# Mutating a nanobody against a Hymenobacter NIPSNAP domain-containing protein

Target sequence: MLAYSTFQTLSAAEQQAYVKTWGIFMVTRPVGSFIVDLYFLEAGYYCEVWRQLPSTSVAFLRPFTEQAGLYPYLALINLPQDMLA

Starting nanobody (the binder, numbered sequentially along its chain): QVQLVESGGGPVEAGGSLRLSCAASGRTDGILFMAWFRQAPGKEREFLSVLLFPLNSTSIADSVKGRFTMSRDPAKITVYLQMNGLKPEDTAVYYCAARTRSQRRRVVGGNLFGDWGQGTQVTVSS

The two are predicted to dock like this:
């Protein structure tokens, strides 16, 4: 498992291949015309894969380690419907 | 599927302390994250803290930093929320949540945490 600092040195293509192989899919969020897939890497970091709609081609990746990077996903979390009633 | 049971809530005087527990059962060997949230009446759910199991690391929301601490039992899949210096504005239902390694269906706008407890009420009197 690559450390975060090593992952950051990879090319975009290498990062994409690594995330495809080793990333644990977490959740998908919409952002304008993009769909963003969040992956967790067990060495202790995350990577977003930004895909342009409608083609779903990868536009870029955004790796991060800090809780602040999770905020869009934490702010969008809703309790199950019956717990909110 | 993971079952989560919160306990330790109840009434408490302002300035007091409580320790919440969340016990996980079922398919617990794949848990990656456990987290605490709260929801006060008429307000949106608020993130409080998350524990990343593989690294045993925690993060805590700025709004409660210095007052709340998250920890885990090293022998069990149980996490704790130690709440000190409680204020009336901390009155809420407190929820435990978990995320497992299990693949989830890719759903746009889905939740990061797939398993939730039913909550435990904390009521802080002035």
């Amino acid at each position: 498992m690559l450390a975060y600092s090593t992952f950051q040195t990879l090319s975009a293509a290498e990062q994409q291949a690594y995330v495809k192989t080793w990333g644990i899919f977490m959740v998908t969020r919409p952002v304008g015309s993009f769909i963003v897939d969040l992956y967790f890497l067990e060495a202790g970091y995350y990577c977003e894969v930004w895909r342009q709609l409608p083609s779903t081609s990868v536009a870029f990746l955004r790796p991060f380690t800090e809780q602040a990077g999770l905020y869009p996903y934490l702010a969008l979390i809703n309790l199950p419907q019956d717990m909110l009633a | 599927q993971v079952q989560l049971v919160e306990s330790g809530g109840g009434p408490v005087e302002a300035g007091g302390s409580l320790r919440l527990s969340c016990a996980a059962s079922g398919r617990t060997d794949g848990i990656l994250f456990m987290a605490w949230f709260r929801q006060a009446p008429g307000k949106e759910r608020e993130f409080l803290s998350v524990l990343l199991f593989p690294l045993n690391s925690t993060s805590i929301a700025d709004s409660v930093k210095g007052r709340f601490t998250m920890s885990r039992d090293p022998a069990k899949i149980t996490v704790y929320l130690q709440m000190n210096g409680l204020k009336p504005e901390d009155t809420a239902v407190y929820y435990c949540a978990a995320r497992t390694r299990s693949q989830r269906r890719r759903v746009v706008g889905g939740n990061l945490f797939g398993d939730w407890g039913q909550g435990t009420q904390v009521t802080v009197s002035s």

Every structure here is a computational prediction, and so is every conclusion about binding.

## The target's strands and the region around Ile77

F33Q+N111Y scores far below the starting nanobody, which is the first working design. Binder Phe33 in CDR1 rests against target Met26, Phe40 and Tyr46, while Asn111 in CDR3 touches target Ile77 and hydrogen-bonds to the Asn78 backbone. The mutant has no reliable pose, so either the polar glutamine or the bulky tyrosine could be responsible.

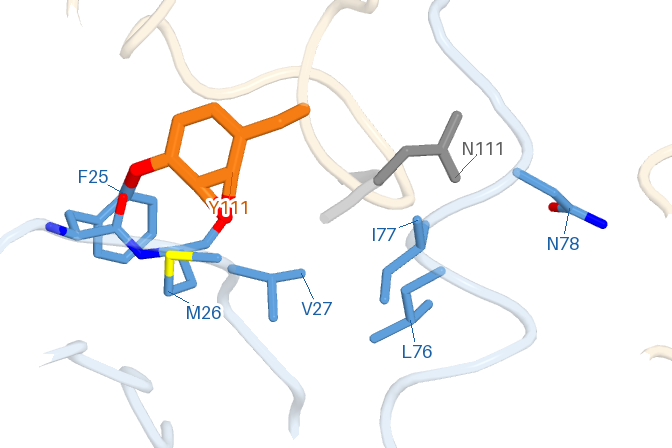
N111Y near target Ile77 and Asn78, with the old side chain gray, the new one orange and target residues blue. Throughout, dashed lines are the polar contacts of just the one model drawn; the text counts only contacts that most of the models share.

L52E+L112Y is predicted to be strongly deleterious. Binder Leu52 in CDR2 lies against target Phe40, and Leu112 in CDR3 against target Met26, Val27 and Ile77. The model cannot place this mutant with confidence. A charge beside Phe40 or a larger ring at 112 might disturb these nonpolar contacts.

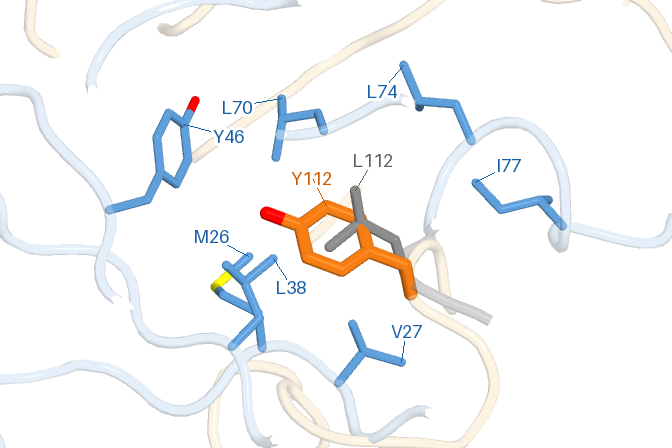
L112Y, laid onto the earlier design's pose, with target Met26, Val27 and Ile77.

L52T+R101Y is less likely to bind, by the model, and its pose is uncertain. Threonine shortens the binder side chain facing target Phe40. Tyrosine removes the charge that CDR3 Arg101 uses in a salt bridge with target Glu42. Either change may matter.

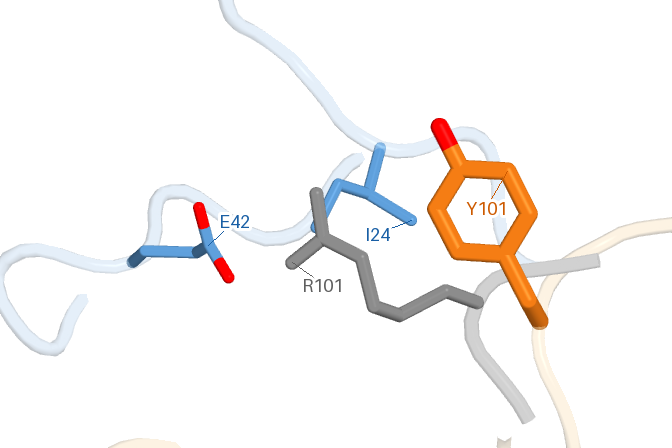
R101Y beside target Ile24 and Glu42.

F33L+L112H scores far below the working design, with no dependable pose. Both binder positions normally touch target Met26. Leucine is smaller than Phe33 but still hydrophobic, whereas histidine brings polar atoms to the greasy site of Leu112, making it a plausible, unconfirmed culprit.

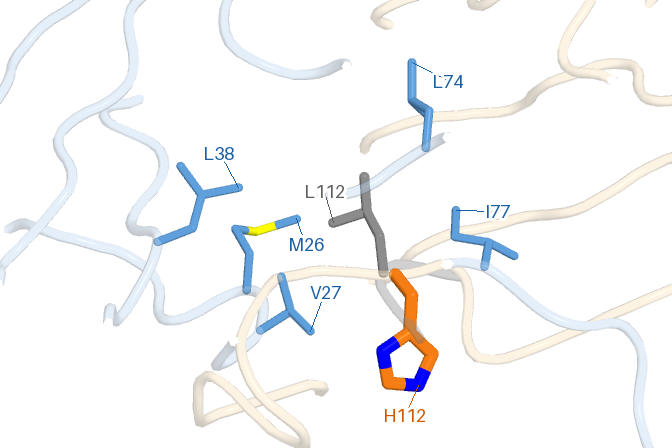
L112H, laid onto the earlier design's pose, with target Met26, Val27 and Ile77.

For F33T+G109A, the prediction is strongly deleterious. Threonine has less reach than the binder's Phe33 ring, and CDR3 Gly109 makes a backbone-to-backbone hydrogen bond with target Thr28. Even a methyl group could restrict the loop there, though the mutant's geometry is too uncertain to tell.

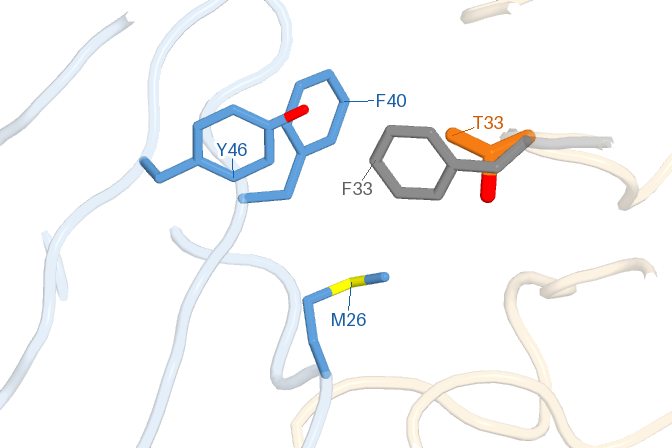
F33T, laid onto the earlier design's pose, with target Met26, Phe40 and Tyr46.

V107R+G109R+F113A is much less likely to bind, by the model. In CDR3, Val107 only grazes target Thr28, Gly109 bonds to its backbone, and Phe113 leans on target Ile77. No trustworthy pose emerges. The arginines may crowd the loop, and alanine strips away a hydrophobic ring.

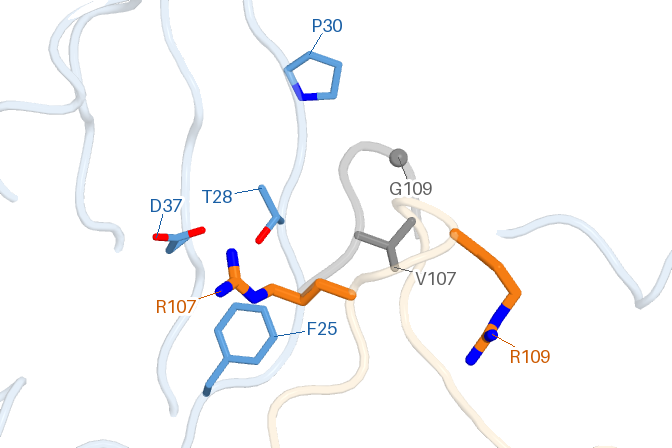
G109R and V107R, laid onto the earlier design's pose, near target Thr28 and Pro30.

F113Y alone scores far below the working design and leaves the pose unresolved. The only addition is a hydroxyl on the binder ring that meets target Ile77. This suggests that the site lacks either room or a hydrogen-bonding partner for it.

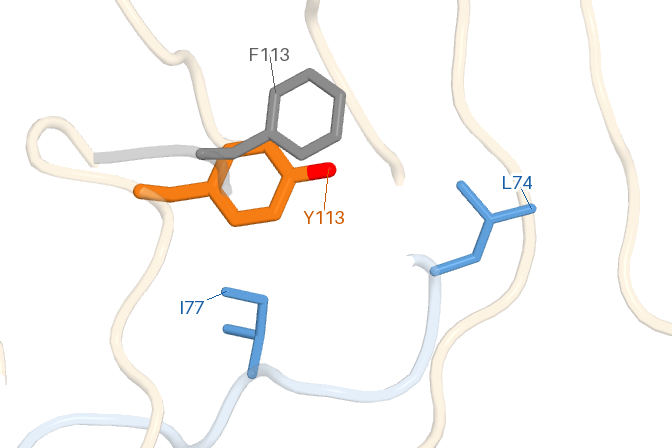
F113Y beside target Leu74 and Ile77.

L32F+F33I is predicted to be strongly deleterious. Binder Leu32 sits against target Ile24 and Phe40, next to Phe33. Moving the aromatic ring one position along CDR1 keeps the pair hydrophobic but alters its shape. That may spoil the fit, although no credible pose is available to check.

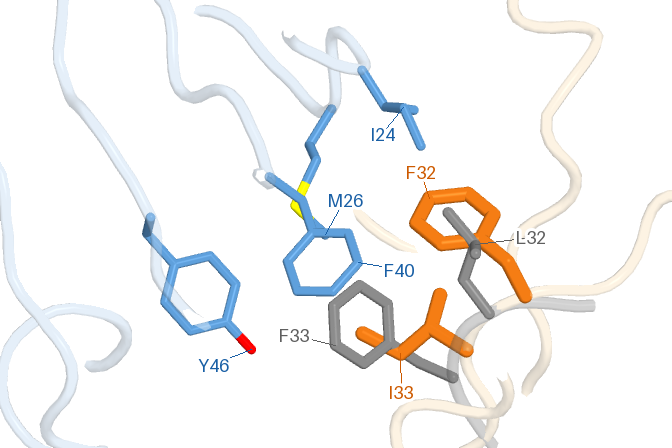
L32F and F33I with target Ile24, Met26, Phe40 and Tyr46.

L32M+L52Y also scores far below the working design. Both binder leucines contact target Phe40, and the mutant has no settled placement. Flexible methionine may fit less snugly, or tyrosine may be too large.

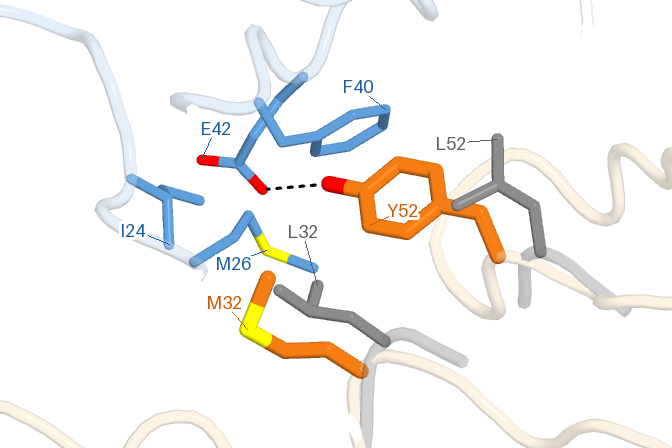
L52Y and L32M around target Ile24, Met26, Phe40 and Glu42.

F33A+V107T+V108P is, by the model, far less likely to bind. Alanine removes most of the binder side chain facing target Met26, Phe40 and Tyr46. Threonine changes a marginal contact with target Thr28, and proline replaces the CDR3 valine lying on target Pro30 and Ile35. With the pose in doubt, the effects cannot be separated. None of the mutations so far is kept.

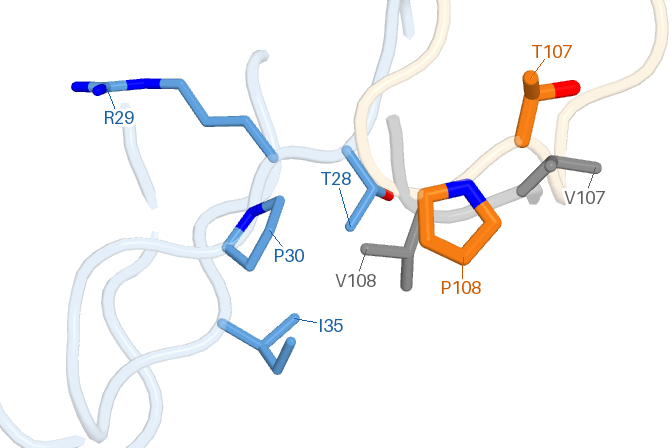
V108P and V107T near target Thr28, Pro30 and Ile35.

## The Gln67 helix, the Glu42 loop and the Met26 strand

L55T+S59L+V108P scores above the starting nanobody and becomes the working design. In CDR2, Ser59 touches and hydrogen-bonds to target Gln67. Leu59 gives up that bond but spreads over Gln67, Ala68 and Tyr71, while binder Ser57 gains a bond to Gln67. Thr55 makes lighter contact with target Gly44 than Leu55 does, and Pro108 keeps valine's contacts with target Pro30 and Ile35.

Elsewhere, binder Asn111 loses its bond to target Asn78, and Trp116 loses contact with target Pro80. Broader coverage of the helix may outweigh these losses, but none of the mutations is tested alone.

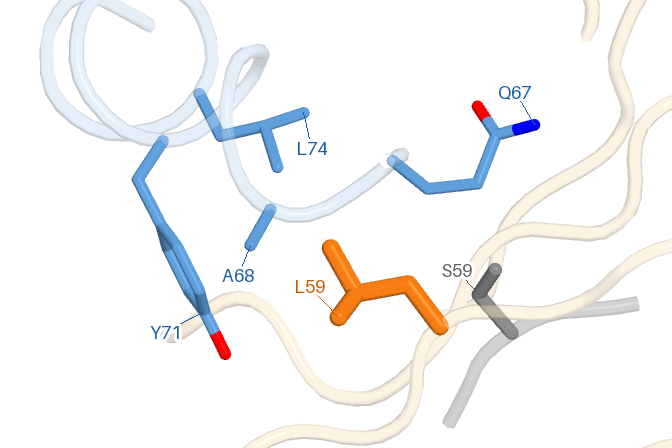
S59L against target Gln67, Ala68, Tyr71 and Leu74.

P54R is predicted to be beneficial and is carried forward. Binder Pro54 in CDR2 rests on target Phe40, whereas Arg54 hydrogen-bonds to the backbone of target Glu42. The bond from binder Ser57 to target Gln67 disappears. The gain probably comes from a long, positively charged hydrogen-bond donor reaching an acidic loop.

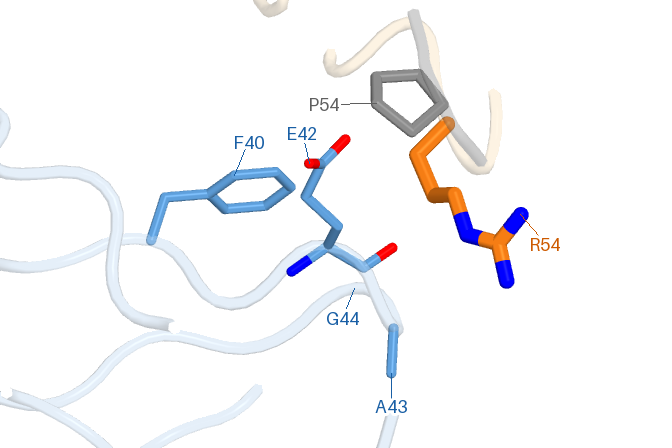
P54R with target Phe40, Glu42, Ala43 and Gly44.

T58S+L59S+R99M scores far below the working design and yields no reliable pose. Binder Thr58 only brushes target Gln67, but Leu59 covers Gln67 and Ala68, and CDR3 Arg99 hydrogen-bonds to the backbone of target Phe25 and Met26. Serine at 59 offers less surface, and methionine cannot replace arginine's donors. Both could contribute.

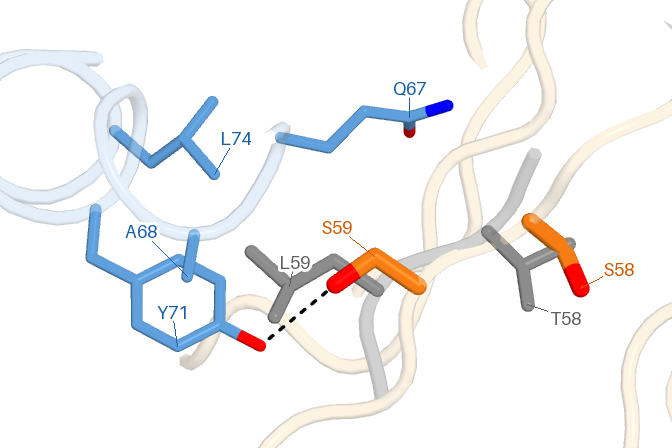
L59S and T58S near target Gln67, Ala68 and Tyr71.

R99L+G109Q is predicted to be strongly deleterious. Binder Leu99 still touches target Met26, but arginine's bonds to the Phe25 and Met26 backbone are gone. Gly109 only skims target Thr28 in the working design, and Gln109 finds no stable partner. Binder Leu112 gains contact with target Ile77, while Leu52 leaves target Gln67 and Arg106 loses a bond to target Tyr39. Nonpolar contact at 99 seems a poor substitute for bonding to the strand, though Gln109 may share the blame.

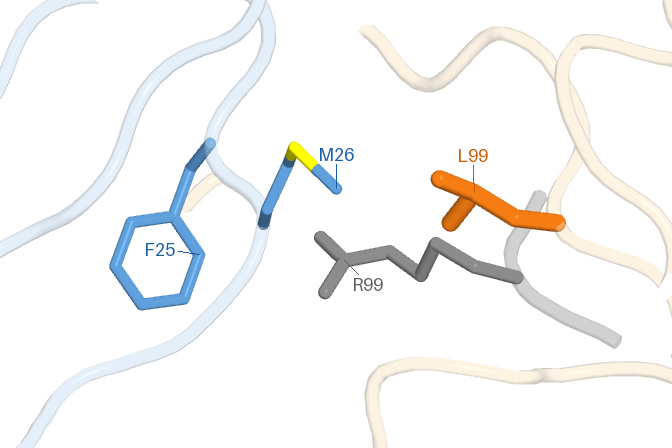
R99L beside target Phe25 and Met26.

R54P+T55L, which restores two starting residues, is much less likely to bind, by the model. The Arg54 bond to the target's Glu42 backbone is lost, and the binder shifts. Pro54 now meets target Met26 and Phe40, and Leu55 meets Phe40, Gly44 and Tyr46, where Thr55 has no lasting contact.

Binder Phe47 and Val50 gain target Ile77, and Leu52 gains target Leu70. In exchange, binder Leu32, Phe33 and Phe47 part from target Phe40, Tyr46 and Tyr71, respectively. The new hydrophobic contacts apparently do not make up for the lost bond and altered pose.

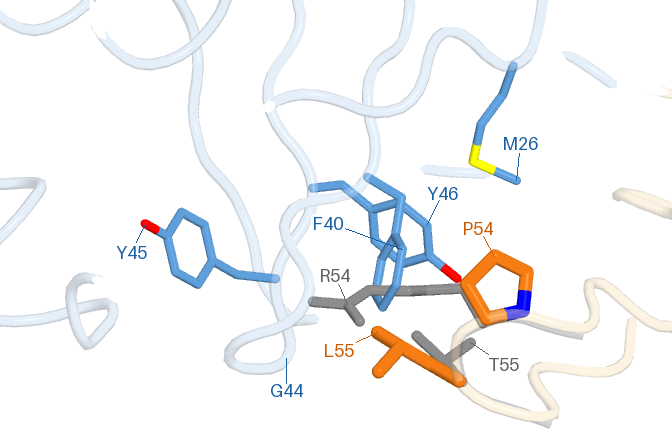
R54P and T55L, with the old binder laid onto the new pose, near target Met26, Phe40, Gly44 and Tyr46.

## The surface around Phe40 and Tyr46

L52N+V107I scores above the working design, and both mutations are kept. Binder Leu52 touches target Phe40 and Gln67. Asn52 retains Phe40 and adds a hydrogen bond to target Tyr46. Ile107 just reaches target Thr28, where Val107 has no consistent contact. Binder Arg54 and Thr55 also settle against target Phe40 and Gly44, respectively.

An amide about the size of leucine plausibly suits a spot that offers both a ring and a hydroxyl. Its effect is not isolated, however, and the earlier Glu, Thr and Tyr mutants give no support to polar residues in general at 52.

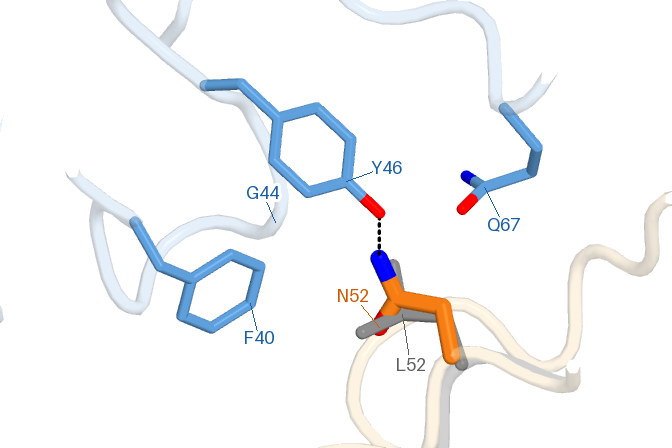
L52N among target Phe40, Gly44, Tyr46 and Gln67.

F33L+T58I is more likely to bind, by the model, and becomes the working design. Binder Leu33 keeps target Met26 but gives up phenylalanine's contacts with Phe40 and Tyr46. Ile58, like threonine, hardly touches target Gln67. Nearby, binder Asn52 gains a bond to the target's Gly44 backbone and contact with Gln67, and Arg54 comes to rest on Gly44.

A smaller residue at 33 may let CDR2 sit closer. F33L also appears in the much lower-scoring F33L+L112H, so its companion mutation or the surrounding sequence evidently matters.

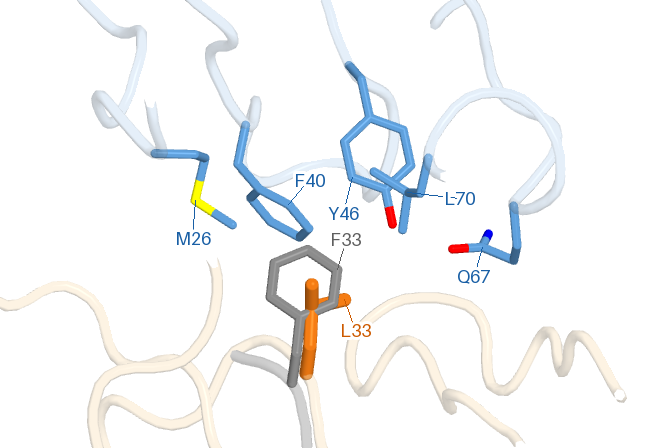
F33L with target Met26, Phe40 and Tyr46.

L33I+I58N is predicted to be neutral and is not adopted. Binder Ile33 contacts target Met26 as leucine does, and Asn58 stays at the fringe of target Gln67. Binder Leu59 loses contact with target Ala68 at no evident cost. In this background, 33 seems to accept either aliphatic shape, and 58 appears permissive.

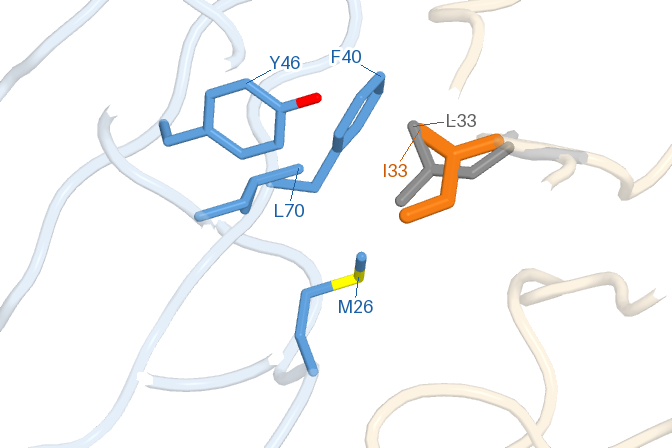
L33I near target Met26, Phe40 and Tyr46.

R54W scores below the working design and is dropped. Binder Arg54 now lies along target Phe40, Glu42 and Gly44 and forms a salt bridge with Glu42. Tryptophan still touches Phe40 and Glu42 but cannot pair charges. Binder Asn52 also loses its Phe40 contact and Gly44 bond, and Leu32 leaves target Ile24. The bulky ring probably both removes a useful charge and displaces its neighbours.

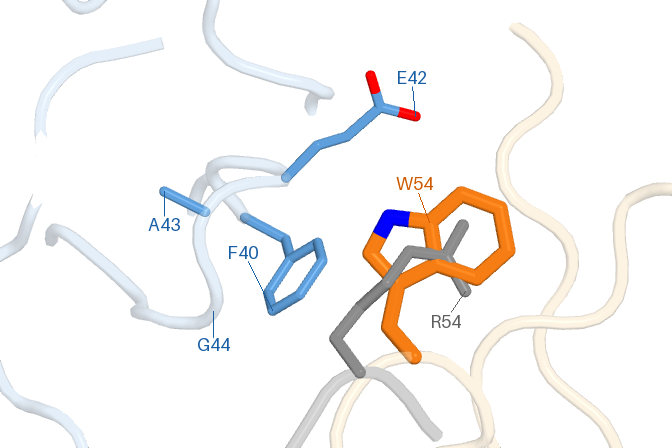
R54W beside target Phe40, Glu42, Ala43 and Gly44.

## The whole interface

The best design carries F33L+L52N+P54R+L55T+T58I+S59L+V107I+V108P. It scores far above the starting nanobody, and its interface is predicted with confidence.

Final sequence: QVQLVESGGGPVEAGGSLRLSCAASGRTDGILLMAWFRQAPGKEREFLSVLNFRTNSILIADSVKGRFTMSRDPAKITVYLQMNGLKPEDTAVYYCAARTRSQRRRIPGGNLFGDWGQGTQVTVSS

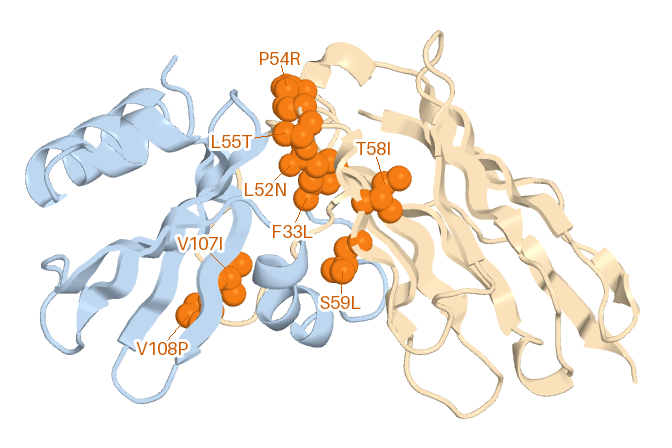
The whole final complex, with the target pale blue, the binder pale orange and side chains that differ from the start as orange spheres.

Against this target, the predictions favor hydrophobic contacts bordered by specific polar bonds. Binder Leu32, Leu33 and Leu112 gather around target Met26, and Leu59 and framework Phe47 cover the helix at Tyr71. Binder Phe37, Phe113 and Trp116 meet target Ile77, where even an added hydroxyl at 113 is strongly disfavored.

Among the polar contacts, the clearest preference is for arginine at binder position 54, facing target Glu42, over proline or tryptophan. The favored design also has Arg101 paired with Glu42, Arg106 paired with target Asp37, and Arg99 bonded to the Phe25 and Met26 backbone. A compact amide at 52 links to target Tyr46 and Gly44, and Gly109 bonds to the Thr28 backbone. Position 58 seems to matter little.

The predictions argue against replacing Arg99 or Arg101 with uncharged residues, adding a side chain at 109, or putting polar rings at 112, although these warnings all come from combined mutants. They also caution against adding hydrophobic bulk to CDR2 at the expense of its bonds to the Glu42 loop.